# Tuning an antibody against a DUF5710 protein, mutation by mutation

The target is a DUF5710 domain-containing protein from unclassified Gammaproteobacteria, possibly just one domain of it.

Target sequence: MEVTKTLLAGKSGTKRYLREYGDNLYCVRYRQDKEKGKRYTTVELIVDEGQLFKGYYQEVHGPHPTQNVNLQIEFSEFELRDRVKAAGARWDKAKKLWELPFYKVKKLGLESRMVNNNPKIHG

Starting antibody Fv, heavy and light chains: VH: QVQLKESGPGLVAPSQSLSITCTVSGFSRTRPTRNWVRQPPEKGLEWLGMIFSNGVEWYNSALKSRLSITKDNSKSQVFLKMNSLQTDDTARYYCAMSVFFNIIDYWGQGTLVTVSA VL: NIMMTQSPSSLAVSAGEKVTMSCKSSQSVLGKFPRKQYLAWYQQKPGQSPKLLIYWASTRASGVPDRFTGSGSGTDFTLTINSVQTEDLAVYYCHQYLEDHTFGGGTKLEIK

This is the structural model for those sequences.
Amino acid sequence: MEVTKTLLAGKSGTKRYLREYGDNLYCVRYRQDKEKGKRYTTVELIVDEGQLFKGYYQEVHGPHPTQNVNLQIEFSEFELRDRVKAAGARWDKAKKLWELPFYKVKKLGLESRMVNNNPKIHG
Amino acid sequence: QVQLKESGPGLVAPSQSLSITCTVSGFSRTRPTRNWVRQPPEKGLEWLGMIFSNGVEWYNSALKSRLSITKDNSKSQVFLKMNSLQTDDTARYYCAMSVFFNIIDYWGQGTLVTVSA
Amino acid sequence: NIMMTQSPSSLAVSAGEKVTMSCKSSQSVLGKFPRKQYLAWYQQKPGQSPKLLIYWASTRASGVPDRFTGSGSGTDFTLTINSVQTEDLAVYYCHQYLEDHTFGGGTKLEIK
């Protein structure tokens, strides 16, 4: 069967298929079989997903947005300490580090203060 | 392990707008569909709408003109806005998630919104 | 819009009895591909959020006891509780998810 048109999910004309198949819908394809004189509409569904390899997300994108990360803030940095406390950071007494979700660290522009081995990936 | 938590205003005056935030945690997927459902006191459930991971929105046709659903994937948040509130909009408002087709399988605790002069 | 009508609105039974409740849709909720009934059942205990019991009309959700069974097709659906337990005190809602999502009015189950 020859594919004559492909619509990725979210494009115009895919809404009714999203309503039936949900967010697993990848695309809608229109097809024809000239030997039989028939046309078809087919859908492709994502049935499984995962990382390309363990740790891929962290290597390409860095920490997950909701992942807690550790910040190094010197005792003398009162203004910075107050800013992270206002954002909801918690002091980890054992590590002597501040703990905060990554999306908040990014919002505050404090990625350079992170002390975990979470590589930054240009993506 | 998936948790949904709604945060809303509690009390709203008639003719004003409602804004509710749903925060999702404990999920392993980046593509969950978010639903909003409400339940007036001692009454049944009414689906308000949903937003797909790709940003496509789908609203209850009877309420569409008053509703807006938006998301912020960087914060794992979904927002409901509802305009022109009346006293019969008093309800518990639930955030709910679909991860398999559009089956609603994860529900928050809901937040009570009272519309009163 | 597909309207969902549940009956009865309430019932009371003794523990151990069999309970049957009905849900009727104003039009078919049968999907084309997959050919499944886009029909779910929810349990809502007092003061709690709804909990998914059944989807595809007859498939039990994870962790749902075997005493809960869903059946039916087309426009007529049934939830059966084969031996009611005291913790089954709840309102039960049917739900269609083929088109604009709609819920039934609910069936309140009380235990004598």

The site centers on a target helix running from K15 to Y21 and the loop that follows, G22 to N24. At the start, heavy T33 and S53 hydrogen-bond to target D23, heavy CDR-H2 and CDR-H3 lie against the helix, and light CDR-L1 meets target E20 and Y21. Residues are numbered sequentially along each chain, not by an antibody scheme.

Every structure and every effect on binding here is computed, not measured. Each design is made from, and compared with, the best one so far, called the template.

## 1. Heavy R31T/P32G

Would you keep heavy R31T/P32G or drop it? Either way: predicted binding hardly shifts, so the template stays.

In CDR-H1, R31 only grazes target D23, I46 and E49, and T31 grazes D23 alone. Swapping proline for glycine frees the backbone, which now hydrogen-bonds to D23. Heavy V99 also gains a backbone bond to target N24, but heavy T33 loses its bond to D23 and light Y38 its bond to target E20. The gains and losses seem to cancel.

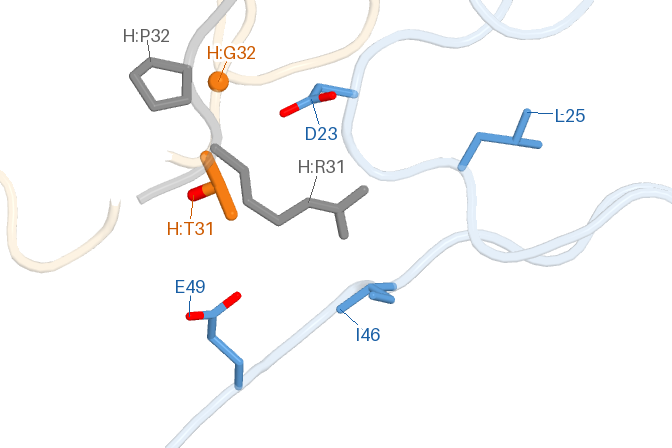
Heavy R31T/P32G near target D23, I46 and E49, with old side chains in gray, new ones in orange and target residues in blue. In every panel, a dashed line is a polar contact in that particular model; the text counts only contacts that most of the models share.

## 2. Heavy S53N/V56P

Does heavy S53N/V56P tend to improve or spoil predicted binding? It tends to spoil it, and we drop it.

In the template's CDR-H2, S53 holds target D23 through both backbone and side chain, while V56 rests against target K15 and L18. The mutant has no reliable pose to inspect. Asparagine may be too long for the serine's place, or proline may distort the loop, but this design cannot separate the two.

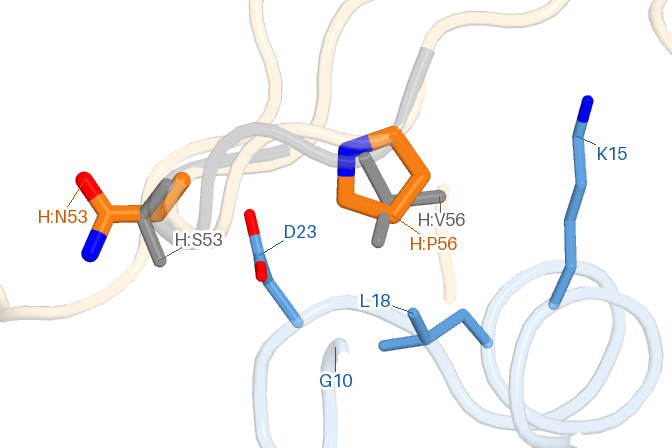
Heavy S53N/V56P with target K15, L18 and D23.

## 3. Heavy F100T with light G31Y

Is heavy F100T with light G31Y a predicted gain in affinity? No, modelled affinity falls, and the template stands.

Heavy F100 in CDR-H3 only brushes target N24, and light G31 in CDR-L1 only brushes target E20. Even so, the mutant cannot be placed with confidence. Such faint contacts don't explain the loss; either residue might help shape its loop.

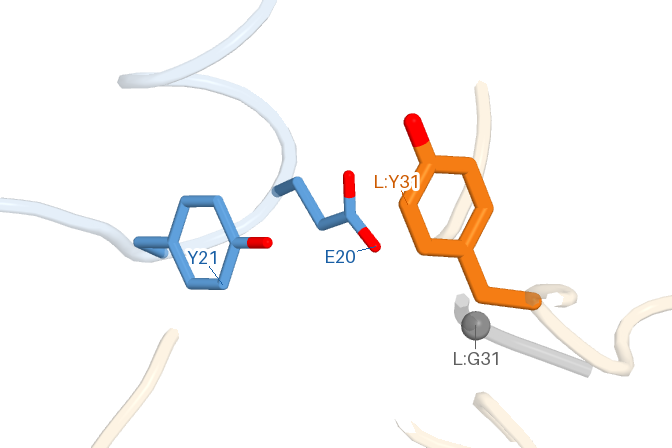
Light G31Y near target E20 and Y21, with the variant laid onto the template's pose.

## 4. Light Y38L/L98K

Would you class light Y38L/L98K as enhancing, reducing or neutral for predicted affinity? Enhancing, and it becomes the new template.

Y38 in CDR-L1 had leaned on target E20 and hydrogen-bonded to its backbone, while L98 in CDR-L3 had skimmed target R19. Neither replacement makes a steady contact here, and light P34 eases off target Y21.

The gains come on the heavy chain: T33 adds a backbone bond to target D23, and F101 bonds through its backbone to target N24 and reaches target L45. Perhaps the antibody settles differently, though neither mutation can be credited alone.

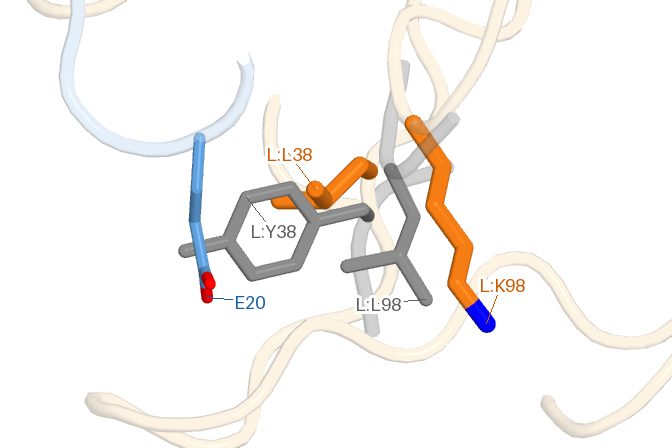
Light Y38L/L98K with target E20.

## 5. Heavy W58Y

Does heavy W58Y leave predicted affinity intact? No, it drops sharply, so tryptophan stays.

W58 in CDR-H2 lies against target R19, and a broad indole ring is a good partner for arginine. With tyrosine, no dependable pose emerges. The smaller ring may cover R19 less well, but that is a guess, and it shows only that another aromatic is not automatically a safe swap.

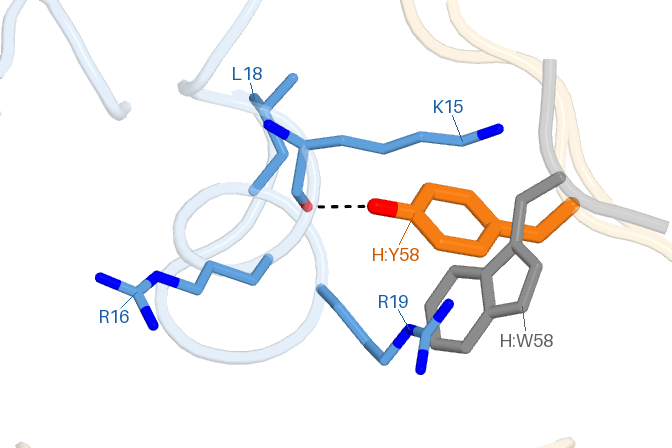
Heavy W58Y with target K15, L18 and R19.

## 6. Heavy N54L

Would you keep heavy N54L or drop it? Drop it: predicted binding suffers.

In the template, N54 of CDR-H2 hydrogen-bonds to the backbone of target A9 and sits against G10. Leucine is about the same size and still touches A9, but its side chain cannot hydrogen-bond. This exposed stretch of target loop appears to prefer a polar partner.

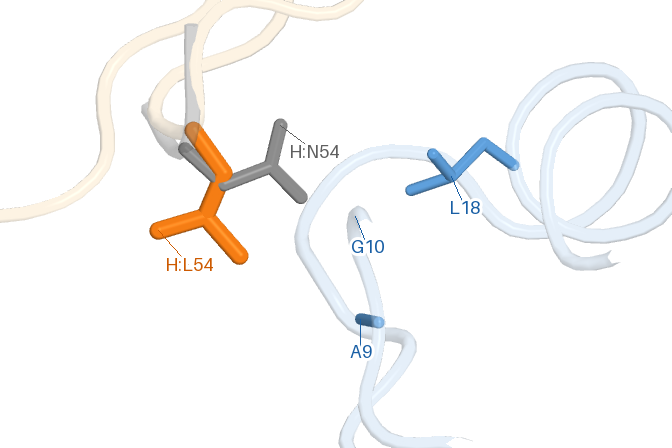
Heavy N54L beside target A9 and G10.

## 7. Light P34T

Should we expect light P34T to improve or spoil binding? It improves predicted binding by a wide margin and takes over as the template.

P34 in CDR-L1 had only a faint touch on target E20 and Y21. Threonine offers two things proline lacks, a backbone NH and a hydroxyl. It hydrogen-bonds to E20 through both backbone and side chain, and fits against E20 and Y21.

Next door, light F33 now also lies across target R16, Y17 and E20, although heavy F101 lets go of target L45. The likely reading is that this one mutation seats the whole loop better on the helix.

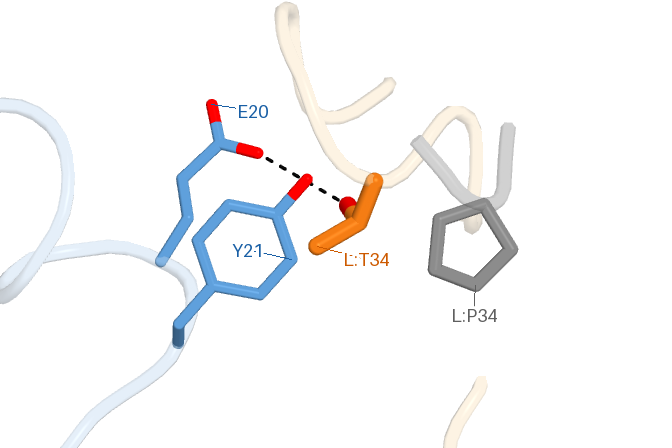
Light P34T with target E20 and Y21.

## 8. Light G31E/F33G

Does light G31E/F33G bring a gain in computed affinity? No, it brings a steep loss and is discarded.

In the template, F33 covers target R16, Y17, E20 and Y21, with backbone bonds to the last two, while G31 just skims E20. The mutant yields no trustworthy pose. Glycine removes the entire ring, an obvious suspect, but E31 also puts an acid near E20, so either could be responsible.

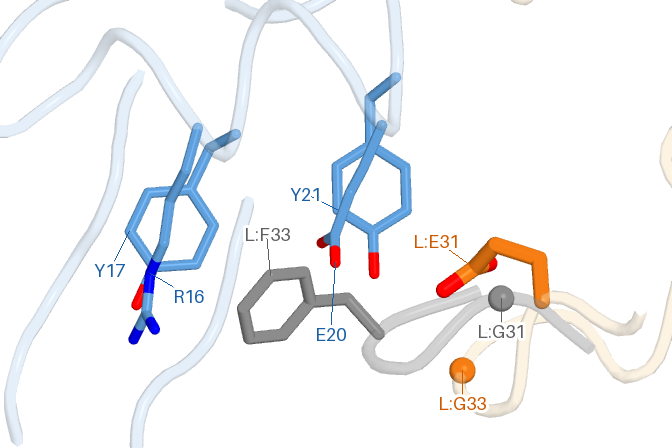
Light G31E/F33G with target R16, Y17, E20 and Y21.

## 9. Heavy F52Y/W58E

Is heavy F52Y/W58E predicted to be enhancing, reducing or neutral? Neutral, so the template is unchanged.

Y52 keeps the phenylalanine's contacts with target L18 and G22, touches D23 and adds a hydrogen bond to the L18 backbone. E58 lies against target K15 and R19 and forms a salt bridge with R19. Meanwhile, heavy V56 and E57 lose contacts with K15, and heavy R29 leaves target Y57.

Compare design 5: the salt bridge may replace the tryptophan's contribution in a way tyrosine cannot, or Y52 may be making up the difference.

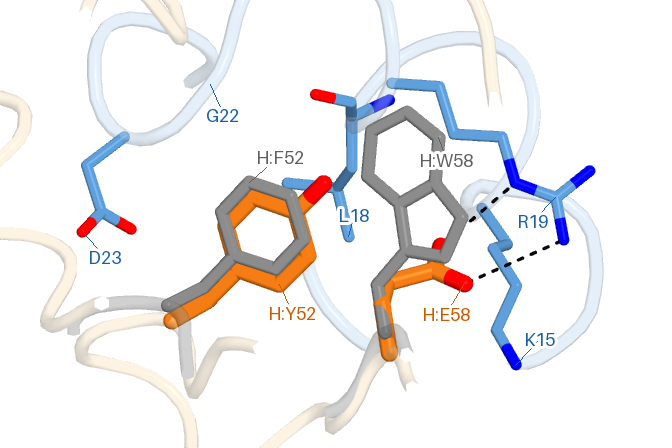
Heavy F52Y/W58E with target K15, L18, R19, G22 and D23.

## 10. Heavy N102D

Does predicted affinity survive heavy N102D intact? No, it drops, and we keep asparagine.

N102 in CDR-H3 hydrogen-bonds to the backbone of target L18 and R19, near the end of the helix. Aspartate has the same shape but no side-chain hydrogen to donate, and it merely rests against R19. The backbone carbonyls there probably want a donor more than the arginine wants an acid. Heavy V56 and E57 also lose contacts with target G10 and K15, respectively.

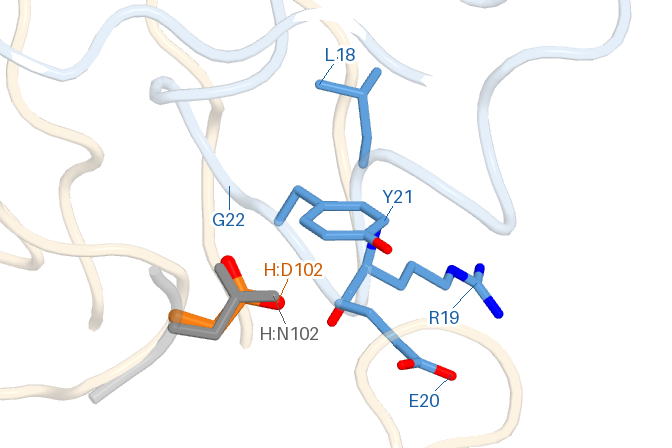
Heavy N102D with target L18, R19 and their neighbors through G22.

## 11. Heavy F101Q

Is heavy F101Q one to keep or drop? It makes little difference to predicted binding, so F101 stays.

F101 in CDR-H3 sits against target Y21 and N24, with a backbone bond to N24. Glutamine preserves that bond and the Y21 contact, giving up only the packing on N24. An aromatic ring seems optional here.

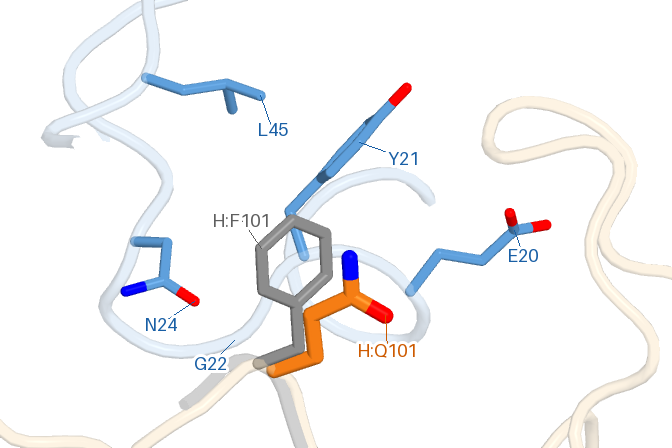
Heavy F101Q with target Y21, N24 and L45.

## 12. Heavy S28E/R29Y

Does heavy S28E/R29Y help or hurt modelled binding? It seems to do neither and is not carried forward.

In CDR-H1, S28 lightly brushes target Y57 and H64, and R29 leans on Y57. Neither new residue holds a steady contact, which suggests this edge of the interface contributes little.

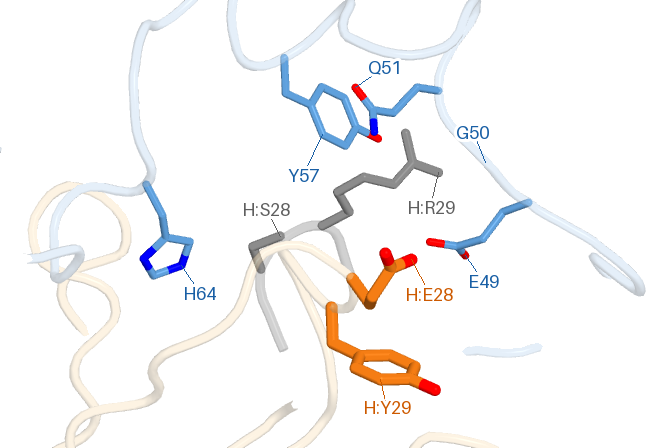
Heavy S28E/R29Y near target E49, Y57 and H64.

## 13. Heavy N102T

Is heavy N102T expected to gain affinity? No, predicted affinity is essentially unchanged, and so is the template.

Threonine gives up the asparagine's bond to target L18, but keeps one to the R19 backbone and packs against that residue. Elsewhere, light T34 loses its packing on target E20, and heavy K75 comes near the like-charged target K107. Unlike the aspartate in design 10, threonine can still donate a hydrogen bond, which plausibly explains why it is tolerated.

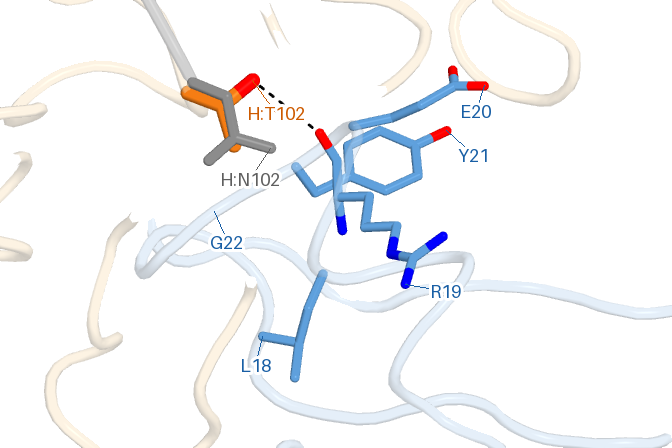
Heavy N102T with target L18, R19 and their neighbors through G22.

## 14. Light K32D

Where does light K32D fall on predicted affinity: enhancing, reducing or neutral? Neutral, and the template stays.

K32 in CDR-L1 bonds to target E20 through its backbone, and aspartate does the same. The new negative charge sits near E20, and heavy R29 slips off target Y57, without evident cost. The backbone appears to matter more here than the charge.

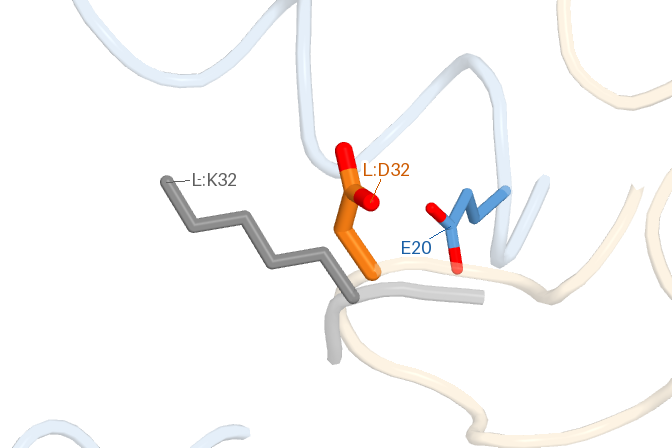
Light K32D beside target E20.

## What this target wants

The best design carries light P34T/Y38L/L98K and an unchanged heavy chain. Its predicted binding is far better than the starting antibody's, though confidence in the modelled interface is only moderate.

Final sequence: VH: QVQLKESGPGLVAPSQSLSITCTVSGFSRTRPTRNWVRQPPEKGLEWLGMIFSNGVEWYNSALKSRLSITKDNSKSQVFLKMNSLQTDDTARYYCAMSVFFNIIDYWGQGTLVTVSA VL: NIMMTQSPSSLAVSAGEKVTMSCKSSQSVLGKFTRKQLLAWYQQKPGQSPKLLIYWASTRASGVPDRFTGSGSGTDFTLTINSVQTEDLAVYYCHQYKEDHTFGGGTKLEIK

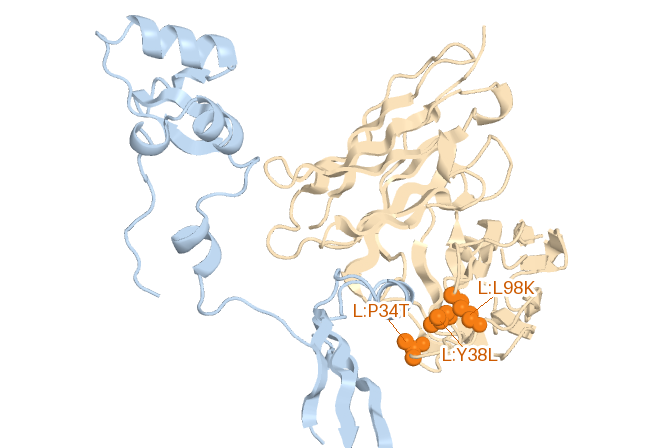
The final complex, with the target in pale blue, the antibody in pale orange and side chains that differ from the start as orange spheres.

The predictions favor a light CDR-L1 that hugs the target helix, with threonine at 34 bonding to target E20 and phenylalanine at 33 spread over R16, Y17, E20 and Y21. Light L38, which rests on E20 in the final model, and K98 are favored as a pair.

On the heavy chain, they favor hydrogen-bond donors facing the target's backbone: asparagine at 54 for A9, and asparagine or threonine at 102 for R19. Heavy T33 and S53 hold target D23, while F52 and V56 cover L18. Target R19 is served by heavy W58, or by glutamate alongside Y52. Heavy 28, 29, 31, 32 and 101 and light 32 tolerate the replacements tried.

The predictions argue against heavy N54L, W58Y and N102D. They also disfavor heavy S53N/V56P, light G31E/F33G and heavy F100T with light G31Y, though only as pairs. Both tested replacements of light G31 came in losing designs, so leaving that glycine alone is the cautious choice.